Q: The target is the bacillithiol system redox-active protein YtxJ from unclassified Bacteroidota: MADPSDIQNLASDSDLDAALDASREQDVVLYKHSSTCPISARAQDEMKALAGNGGPPIYEVVVQHARDVSDEIEDEFGIRHETPQAILVRDGEATFDTSHDDVTEENVRSHLSDG

The starting design is a 94-residue minibinder: SNYRVLAEVEESEEDKGYRVVVLRLLKGDEIVLRVEISPPDGYDNFKDKEDEFLELGKEHIRYQLEQNGLYSEEFLNEFVEKFKKVAKENYPFR

This is the structural model for those sequences.
């Protein structure tokens, strides 16, 4: 089983660039987390479960620690910033996004590419 | 007898420029538990989500008390009462 270390942290623009590059090879998840939001803790558990159950690479930004990266994700995809929020990316394009109570292993997994 | 529960809306230490509910349990002058709680970013109509936020806050308070070995029904009830009062009075915080 994967552990929490399977979720990579986004702390800089270069980290985001690397995640977007990785999306050219497979689906990746950009996950926005808030350390002060009670709902985010549950969403984080859902993302850990996804990573641990053979899901795609997950890249987490903790907005309190890297607000500039969080803003860049919003600017890149034109998806309104929310927390918690999961954005599924393939070939540098957002293919699905979900927020708040809808950030679940099931919802994200159901939108992964078939191949 | 030596414990006090405080709840206030303040600028977050973790998220500068953003207002949050800060809950403190004091023993004398010492802060023995400090928790920040805020509504999720992107709640477009925060009023429609108030009850959900209050319930999630209660669950988080219980968790924090338990994790720090400070759980009692008295502490839980006092924190929840003060959290709800402050959250409602300062709604929507922004």
């Amino acid at each position: 089983m994967a552990d929490p270390s399977d979720i990579q942290n986004l702390a800089s623009d270069s980290d985001l660039d690397a995640a977007l590059d990785a999306s050219r090879e497979q689906d990746v998840v950009l996950y926005k987390h808030s350390s002060t939001c009670p709902i985010s803790a549950r969403a984080q558990d859902e993302m850990k479960a996804l990573a641990g159950n053979g899901g795609p690479p997950i890249y987490e930004v903790v907005v309190q620690h890297a607000r500039d990266v969080s803003d860049e994700i919003e600017d890149e995809f034109g998806i309104r910033h929310e927390t918690p929020q999961a954005i599924l990316v393939r070939d540098g394009e957002a293919t699905f996004d979900t927020s708040h109570d809808d950030v679940t292993e099931e919802n994200v997994r159901s939108h992964l590419s078939d191949g | 007898s030596n414990y006090r529960v405080l709840a206030e809306v303040e600028e977050s230490e973790e998220d500068k420029g953003y207002r949050v509910v800060v809950l403190r349990l004091l023993k004398g002058d010492e802060i023995v538990l400090r928790v920040e709680i805020s509504p999720p970013d992107g709640y477009d109509n925060f009023k429609d989500k108030e009850d959900e936020f209050l319930e999630l806050g209660k669950e988080h308070i219980r968790y924090q008390l338990e994790q720090n070995g400070l759980y009692s029904e008295e502490f839980l009830n006092e924190f929840v009462e003060k959290f709800k009062k402050v959250a409602k009075e300062n709604y929507p915080f922004r």

How does it sit on the target?

A: A binder loop supplies much of the interface. Its S38 hydrogen-bonds to target T36, P40 rests on target C37 and I39, and D41 hydrogen-bonds to target H81, T83 and H100. Binder I37, L56 and H60 gather around target P38. Binder D15 and D41 form salt bridges with target R67, as does binder D44 with target R80. These structures are computed, not measured, and so is each effect, which comes from comparing predicted interfaces.

Q: What do Y18→W and D41→A do in the first step?

A: The pair is predicted to be damaging, so the starting design remains the parent, the design on which new mutations are made. Both are loop positions: Y18 lies against target R67, and D41 holds a polar network. Losing the aspartate is a plausible cause, but the mutant cannot be placed reliably, and the two effects cannot be separated.

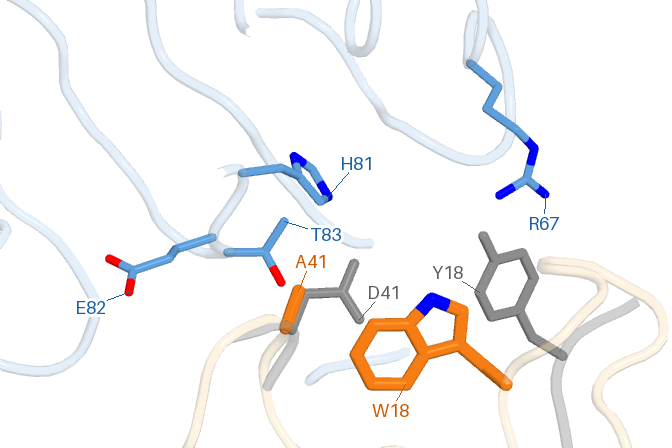
Y18→W and D41→A near target R67, H81, E82 and T83, with old side chains gray, new ones orange and target residues blue. These views use one predicted model apiece and draw its polar contacts as dashes; only those that persist from model to model count as bonds in the text.

Q: What about L56→A, in the first helix?

A: It is computed to be favorable and is carried forward. Alanine keeps leucine's contacts with target P38 and I39 and adds target R42. Binder F53 also reaches target P38, and binder P40 reaches target H100. The smaller side chain may let the helix settle closer.

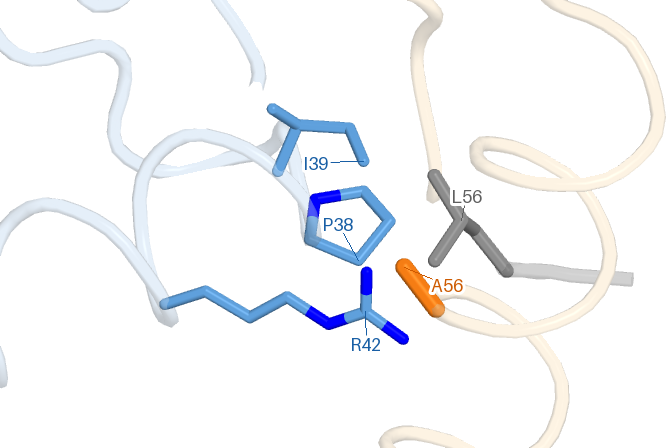
L56→A with target P38, I39 and R42.

Q: How do I37→M and H60→F fare together?

A: This design is predicted to bind better and becomes the parent. In the third strand, methionine touches target P38 as isoleucine does. On the helix, histidine only grazes that proline, whereas phenylalanine lies against it and target A41. Binder Y43 gains a hydrogen bond to target D101, while binder D15 loses one to target Q64. Fuller nonpolar packing may explain the gain, though neither mutation can take sole credit.

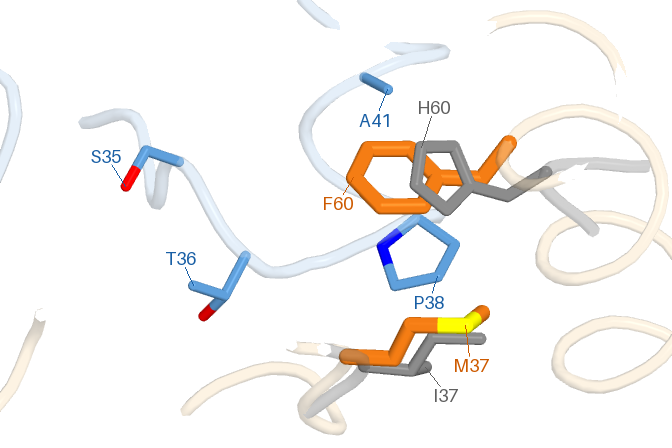
I37→M and H60→F with target S35, T36, P38 and A41.

Q: And Y18→K?

A: It is predicted to be tolerated, with no real change, and the parent stays. Lysine lacks tyrosine's contact with target R67, and binder D41 loses its salt bridge to that arginine. Neither interaction appears essential.

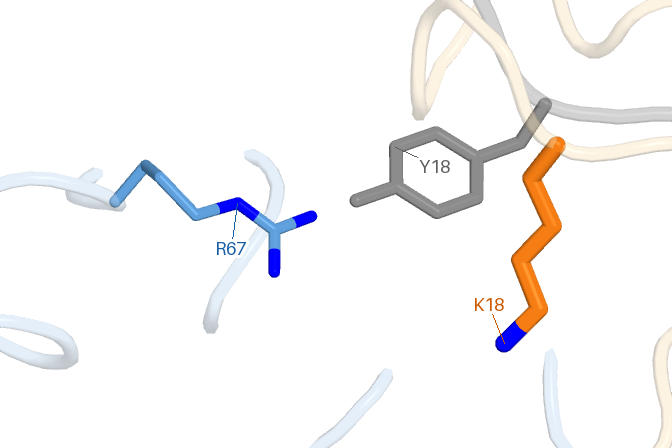
Y18→K beside target R67.

Q: What comes of Y63→K, further along the helix?

A: It is predicted to be advantageous and joins the parent. Tyrosine has no lasting contact with the target, but lysine forms a salt bridge with target D45. That charge pair probably explains the gain, even though binder D44 now sits near the similarly charged target E82.

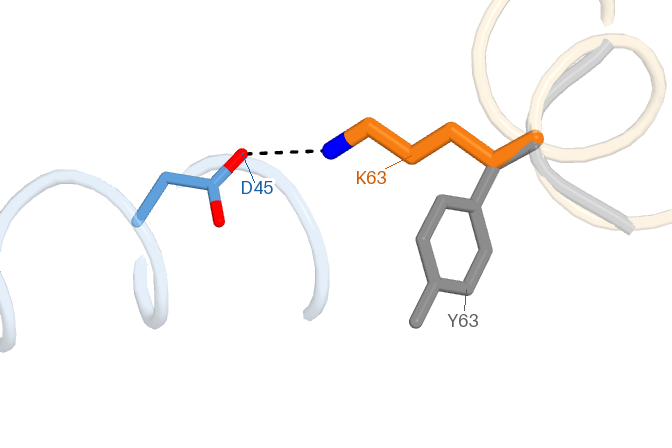
Y63→K beside target D45.

Q: The next step combines E55→Y and A56→V. What happens?

A: They are computed to be strongly unfavorable and are dropped. Glutamate brushes target R42, while tyrosine finds no stable partner. Valine touches target P38 and I39, where the parent's alanine touches P38 and R42. The parent's salt bridge from binder E59 to target R42 also disappears. Added bulk may shift the helix away from the arginine, but either mutation could be responsible.

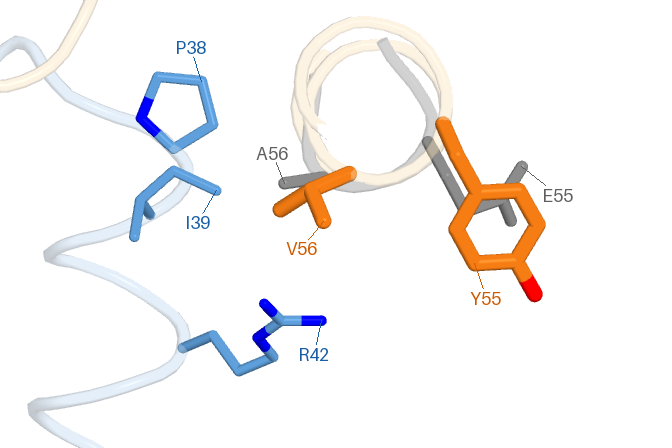
E55→Y and A56→V with target P38, I39 and R42.

Q: What does Y18→E do?

A: It is predicted to bind about as well as the parent and is not kept. Glutamate could in principle pair with target R67, yet it makes no steady contact. With either charge tolerated, tyrosine's packing there seems to contribute little.

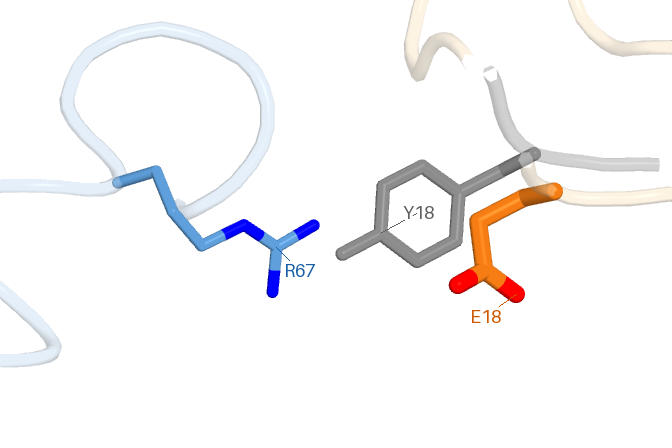
Y18→E beside target R67.

Q: How about S38→W with F60→H?

A: The design is predicted to bind far worse, so the parent stands. Tryptophan keeps the backbone hydrogen bond to target T36 but loses the one from serine's hydroxyl. Histidine touches only target P38, whereas phenylalanine in this parent spans target T36, P38 and A41. Both losses could matter.

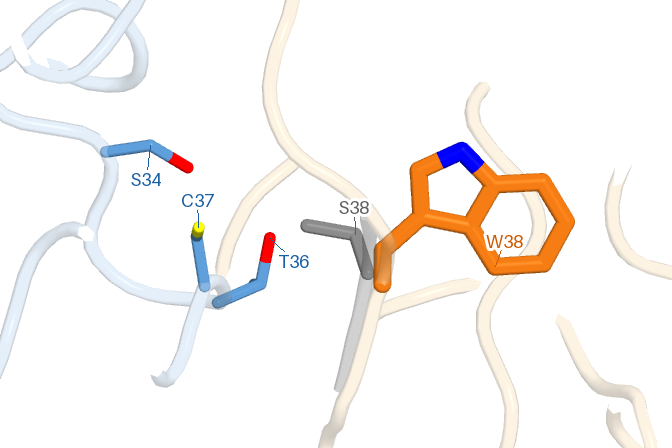
S38→W with target S34, T36 and C37.

Q: And G42→D with A56→N?

A: This pair is predicted to be severely damaging and is discarded. In the loop, aspartate adds hydrogen bonds to target T83 and H100 but brings its charge near target E82, and binder D41 loses backbone hydrogen bonds to those same partners, T83 and H100. On the helix, asparagine touches target P38 and I39 and hydrogen-bonds to target R42. The new bonds apparently fail to compensate, although this step cannot apportion the harm.

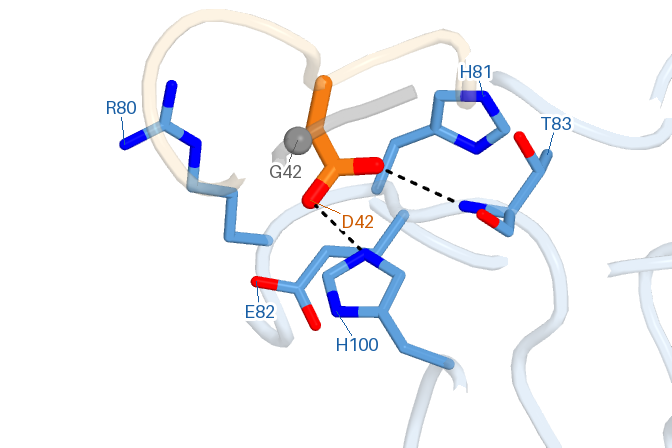
G42→D with target R80, H81, E82, T83 and H100.

Q: What is the result of Y18→D plus S38→Y?

A: It is computed to be highly unfavorable, and the parent is unchanged. The side chains that touch target R67 and hydrogen-bond to target T36 are both replaced, but no dependable arrangement emerges to show new contacts. The earlier tolerance at binder position 18 casts suspicion on S38→Y without proving it.

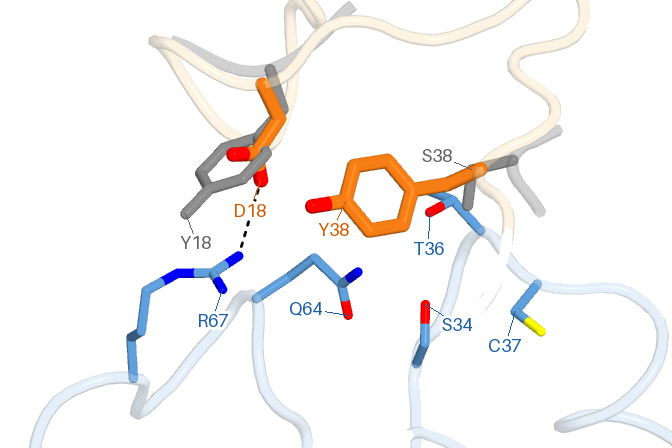
Y18→D and S38→Y with target S34, T36, C37, Q64 and R67.

Q: What does P40→W do on its own?

A: The mutant is predicted to bind much worse and is set aside. Proline fits against target C37 and I39, while tryptophan touches target I39 and H100 and leaves the cysteine. Proline's compact ring may both suit this spot and hold the loop in shape by restricting its backbone.

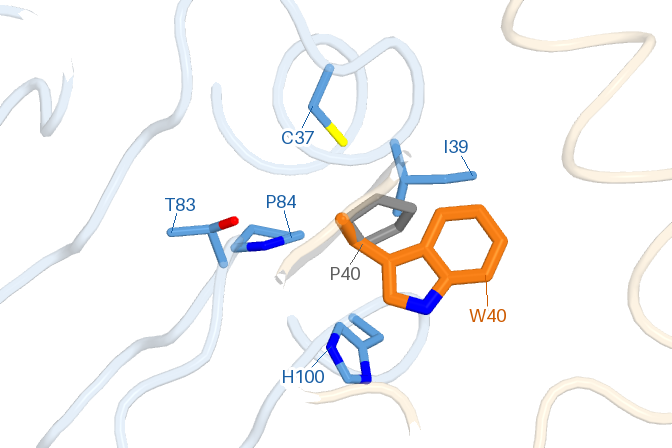
P40→W with target C37, I39, T83, P84 and H100.

Q: Back on the helix, what about G57→I?

A: It is computed to be unfavorable and is not retained. Isoleucine turns glycine's marginal contact with target P38 into real packing, and binder M37 also meets that proline. However, binder Y43 loses its hydrogen bond to target D101. Filling this space may disturb how the rest of the binder sits.

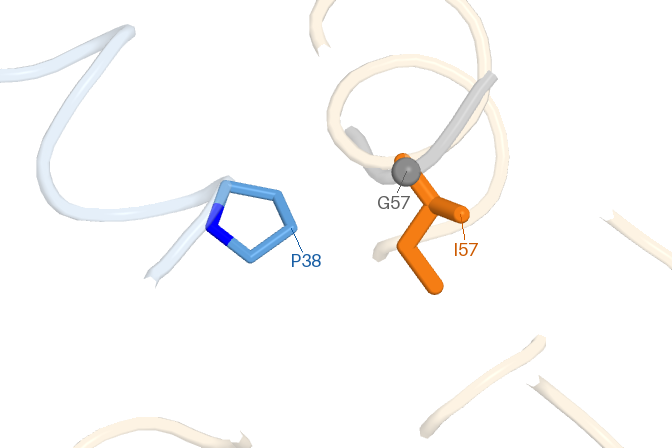
G57→I beside target P38.

Q: How does E55→W fare?

A: It is predicted to be very damaging, so the parent keeps glutamate. Both side chains only skim target R42, but with tryptophan, binder A56 loses its contact with that arginine and binder E59 loses its salt bridge. This echoes the step containing E55→Y, and suggests that an aromatic residue here disrupts its neighbors' hold on the arginine.

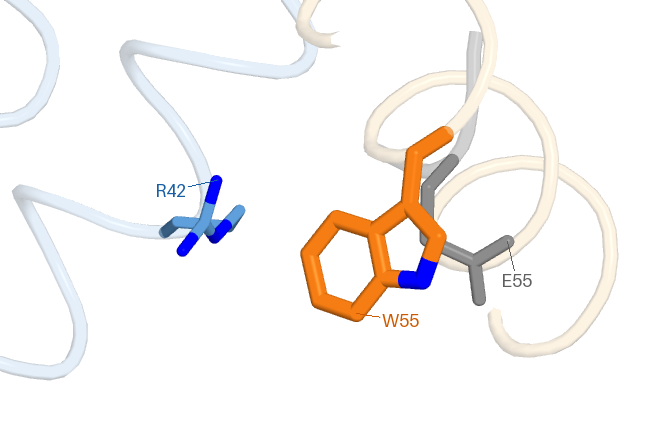
E55→W beside target R42.

Q: What happens with G42→D alone?

A: It is computed to be strongly unfavorable and is rejected, so it does harm without A56→N. Glycine lightly touches target R80, E82 and H100. Aspartate again bonds to target T83 and H100 while crowding the negative target E82, and binder D41 again loses backbone hydrogen bonds. Charge repulsion and displacement of its neighbor are both plausible causes.

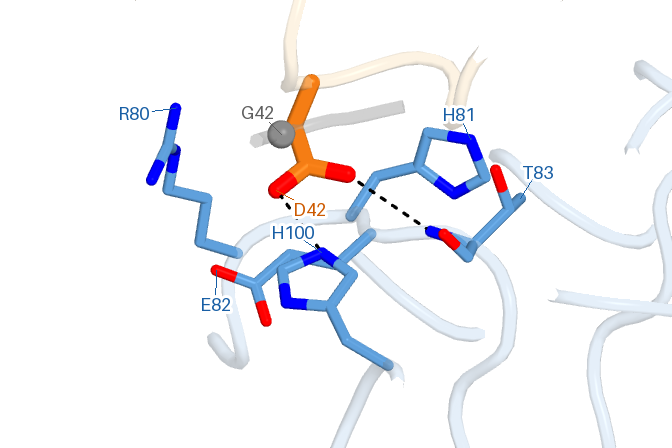
G42→D among target R80, H81, E82, T83 and H100.

Q: And E59→P?

A: This mutant is predicted to bind worse and is left behind. Glutamate's salt bridge with target R42 goes, and proline offers no steady contact in return. Proline also lacks the backbone hydrogen that a helix uses, so local distortion may add to the cost.

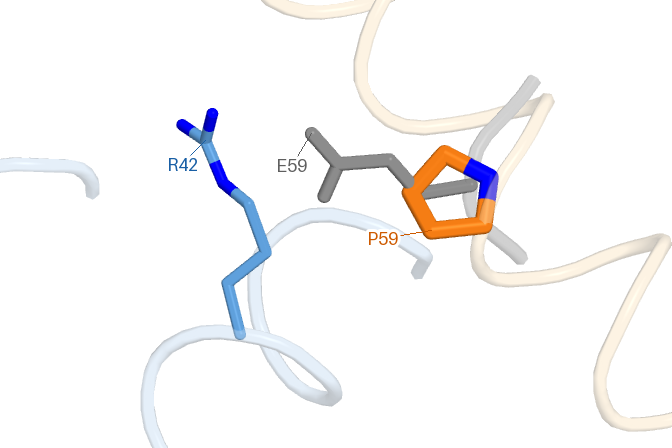
E59→P beside target R42.

Q: What is the effect of F60→L?

A: It is predicted to be damaging, and phenylalanine stays. Leucine holds on to target P38 but misses target T36 and A41. Hydrogen bonds gained elsewhere, including binder D15 to target Q64, do not rescue it. Histidine also reaches only the proline, so the broad nonpolar ring seems the best fit of the three.

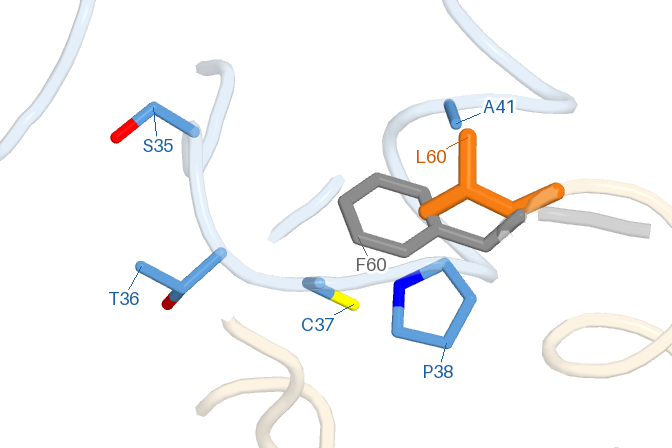
F60→L with target S35, T36, C37, P38 and A41.

Q: What about E36→T, in the third strand?

A: It is computed to be unfavorable and is not adopted. Both residues lie against target T36, so the direct contact does not explain the result. The cost may be indirect, since hydrogen bonds from binder E14 to target S35 and from binder Y43 to target D101 are lost.

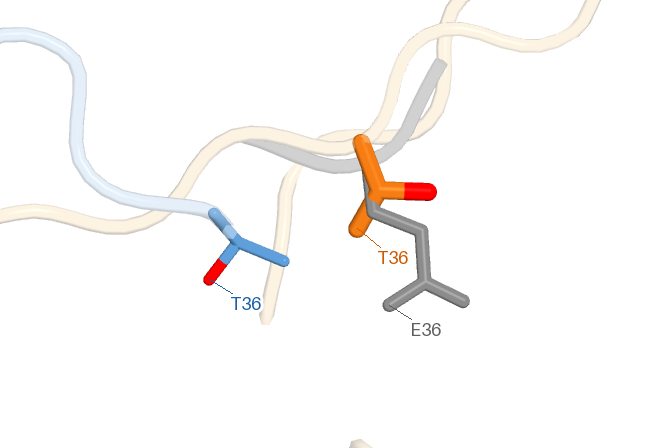
E36→T beside target T36.

Q: How does P40→L turn out?

A: The design is predicted to bind far worse, leaving the parent in place. Like tryptophan, leucine touches target I39 and H100 but gives up target C37. The links from binder Y43 to target D101 and binder E59 to target R42 also vanish. Nonpolar character alone apparently cannot replace proline's shape.

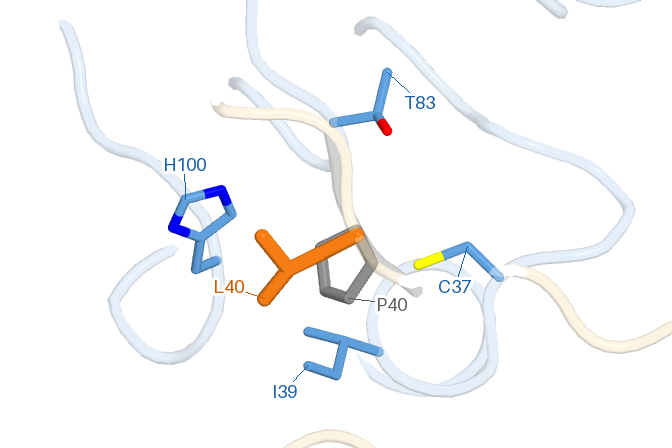
P40→L with target C37, I39, T83 and H100.

Q: Which design is best overall?

A: It is the parent carrying I37→M, L56→A, H60→F and Y63→K, which has a confidently modelled interface and is predicted to bind far better than the start. Its sequence is: SNYRVLAEVEESEEDKGYRVVVLRLLKGDEIVLRVEMSPPDGYDNFKDKEDEFLEAGKEFIRKQLEQNGLYSEEFLNEFVEKFKKVAKENYPFR

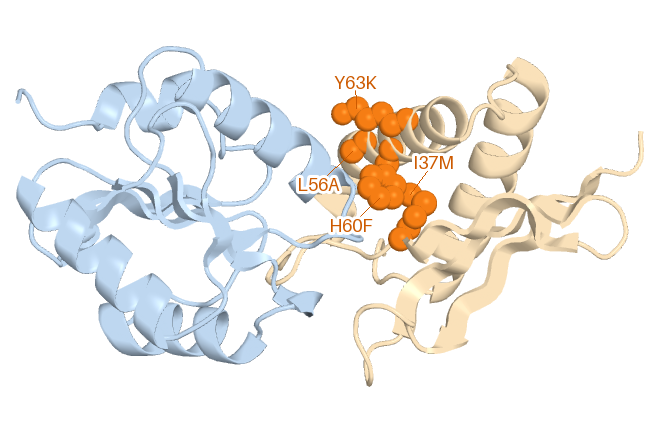
The whole final complex, with the target pale blue, the binder pale orange and side chains that differ from the start as orange spheres.

Q: What does this target want from a binder?

A: The predictions favor a closely fitted binder loop: serine at 38 to hydrogen-bond with target T36, proline at 40 against target C37 and I39, aspartate at 41 engaging target H81, T83 and H100, and glycine at 42 beside target E82. Support for S38 and D41 is less direct, because they change only in paired mutations.

On the binder helix, they favor small residues at 56 and 57 and phenylalanine at 60 around target P38, with complementary charges alongside: E59 for target R42 and K63 for target D45. Glutamate is also preferred over the replacements tried at binder positions 36 and 55, while position 18 accepts either charge.

They argue against aromatic bulk at binder position 55 and probably 38, large replacements for P40, aspartate at 42 and proline at 59. An added contact is a poor trade when it unseats the hydrogen bonds and salt bridges already in place.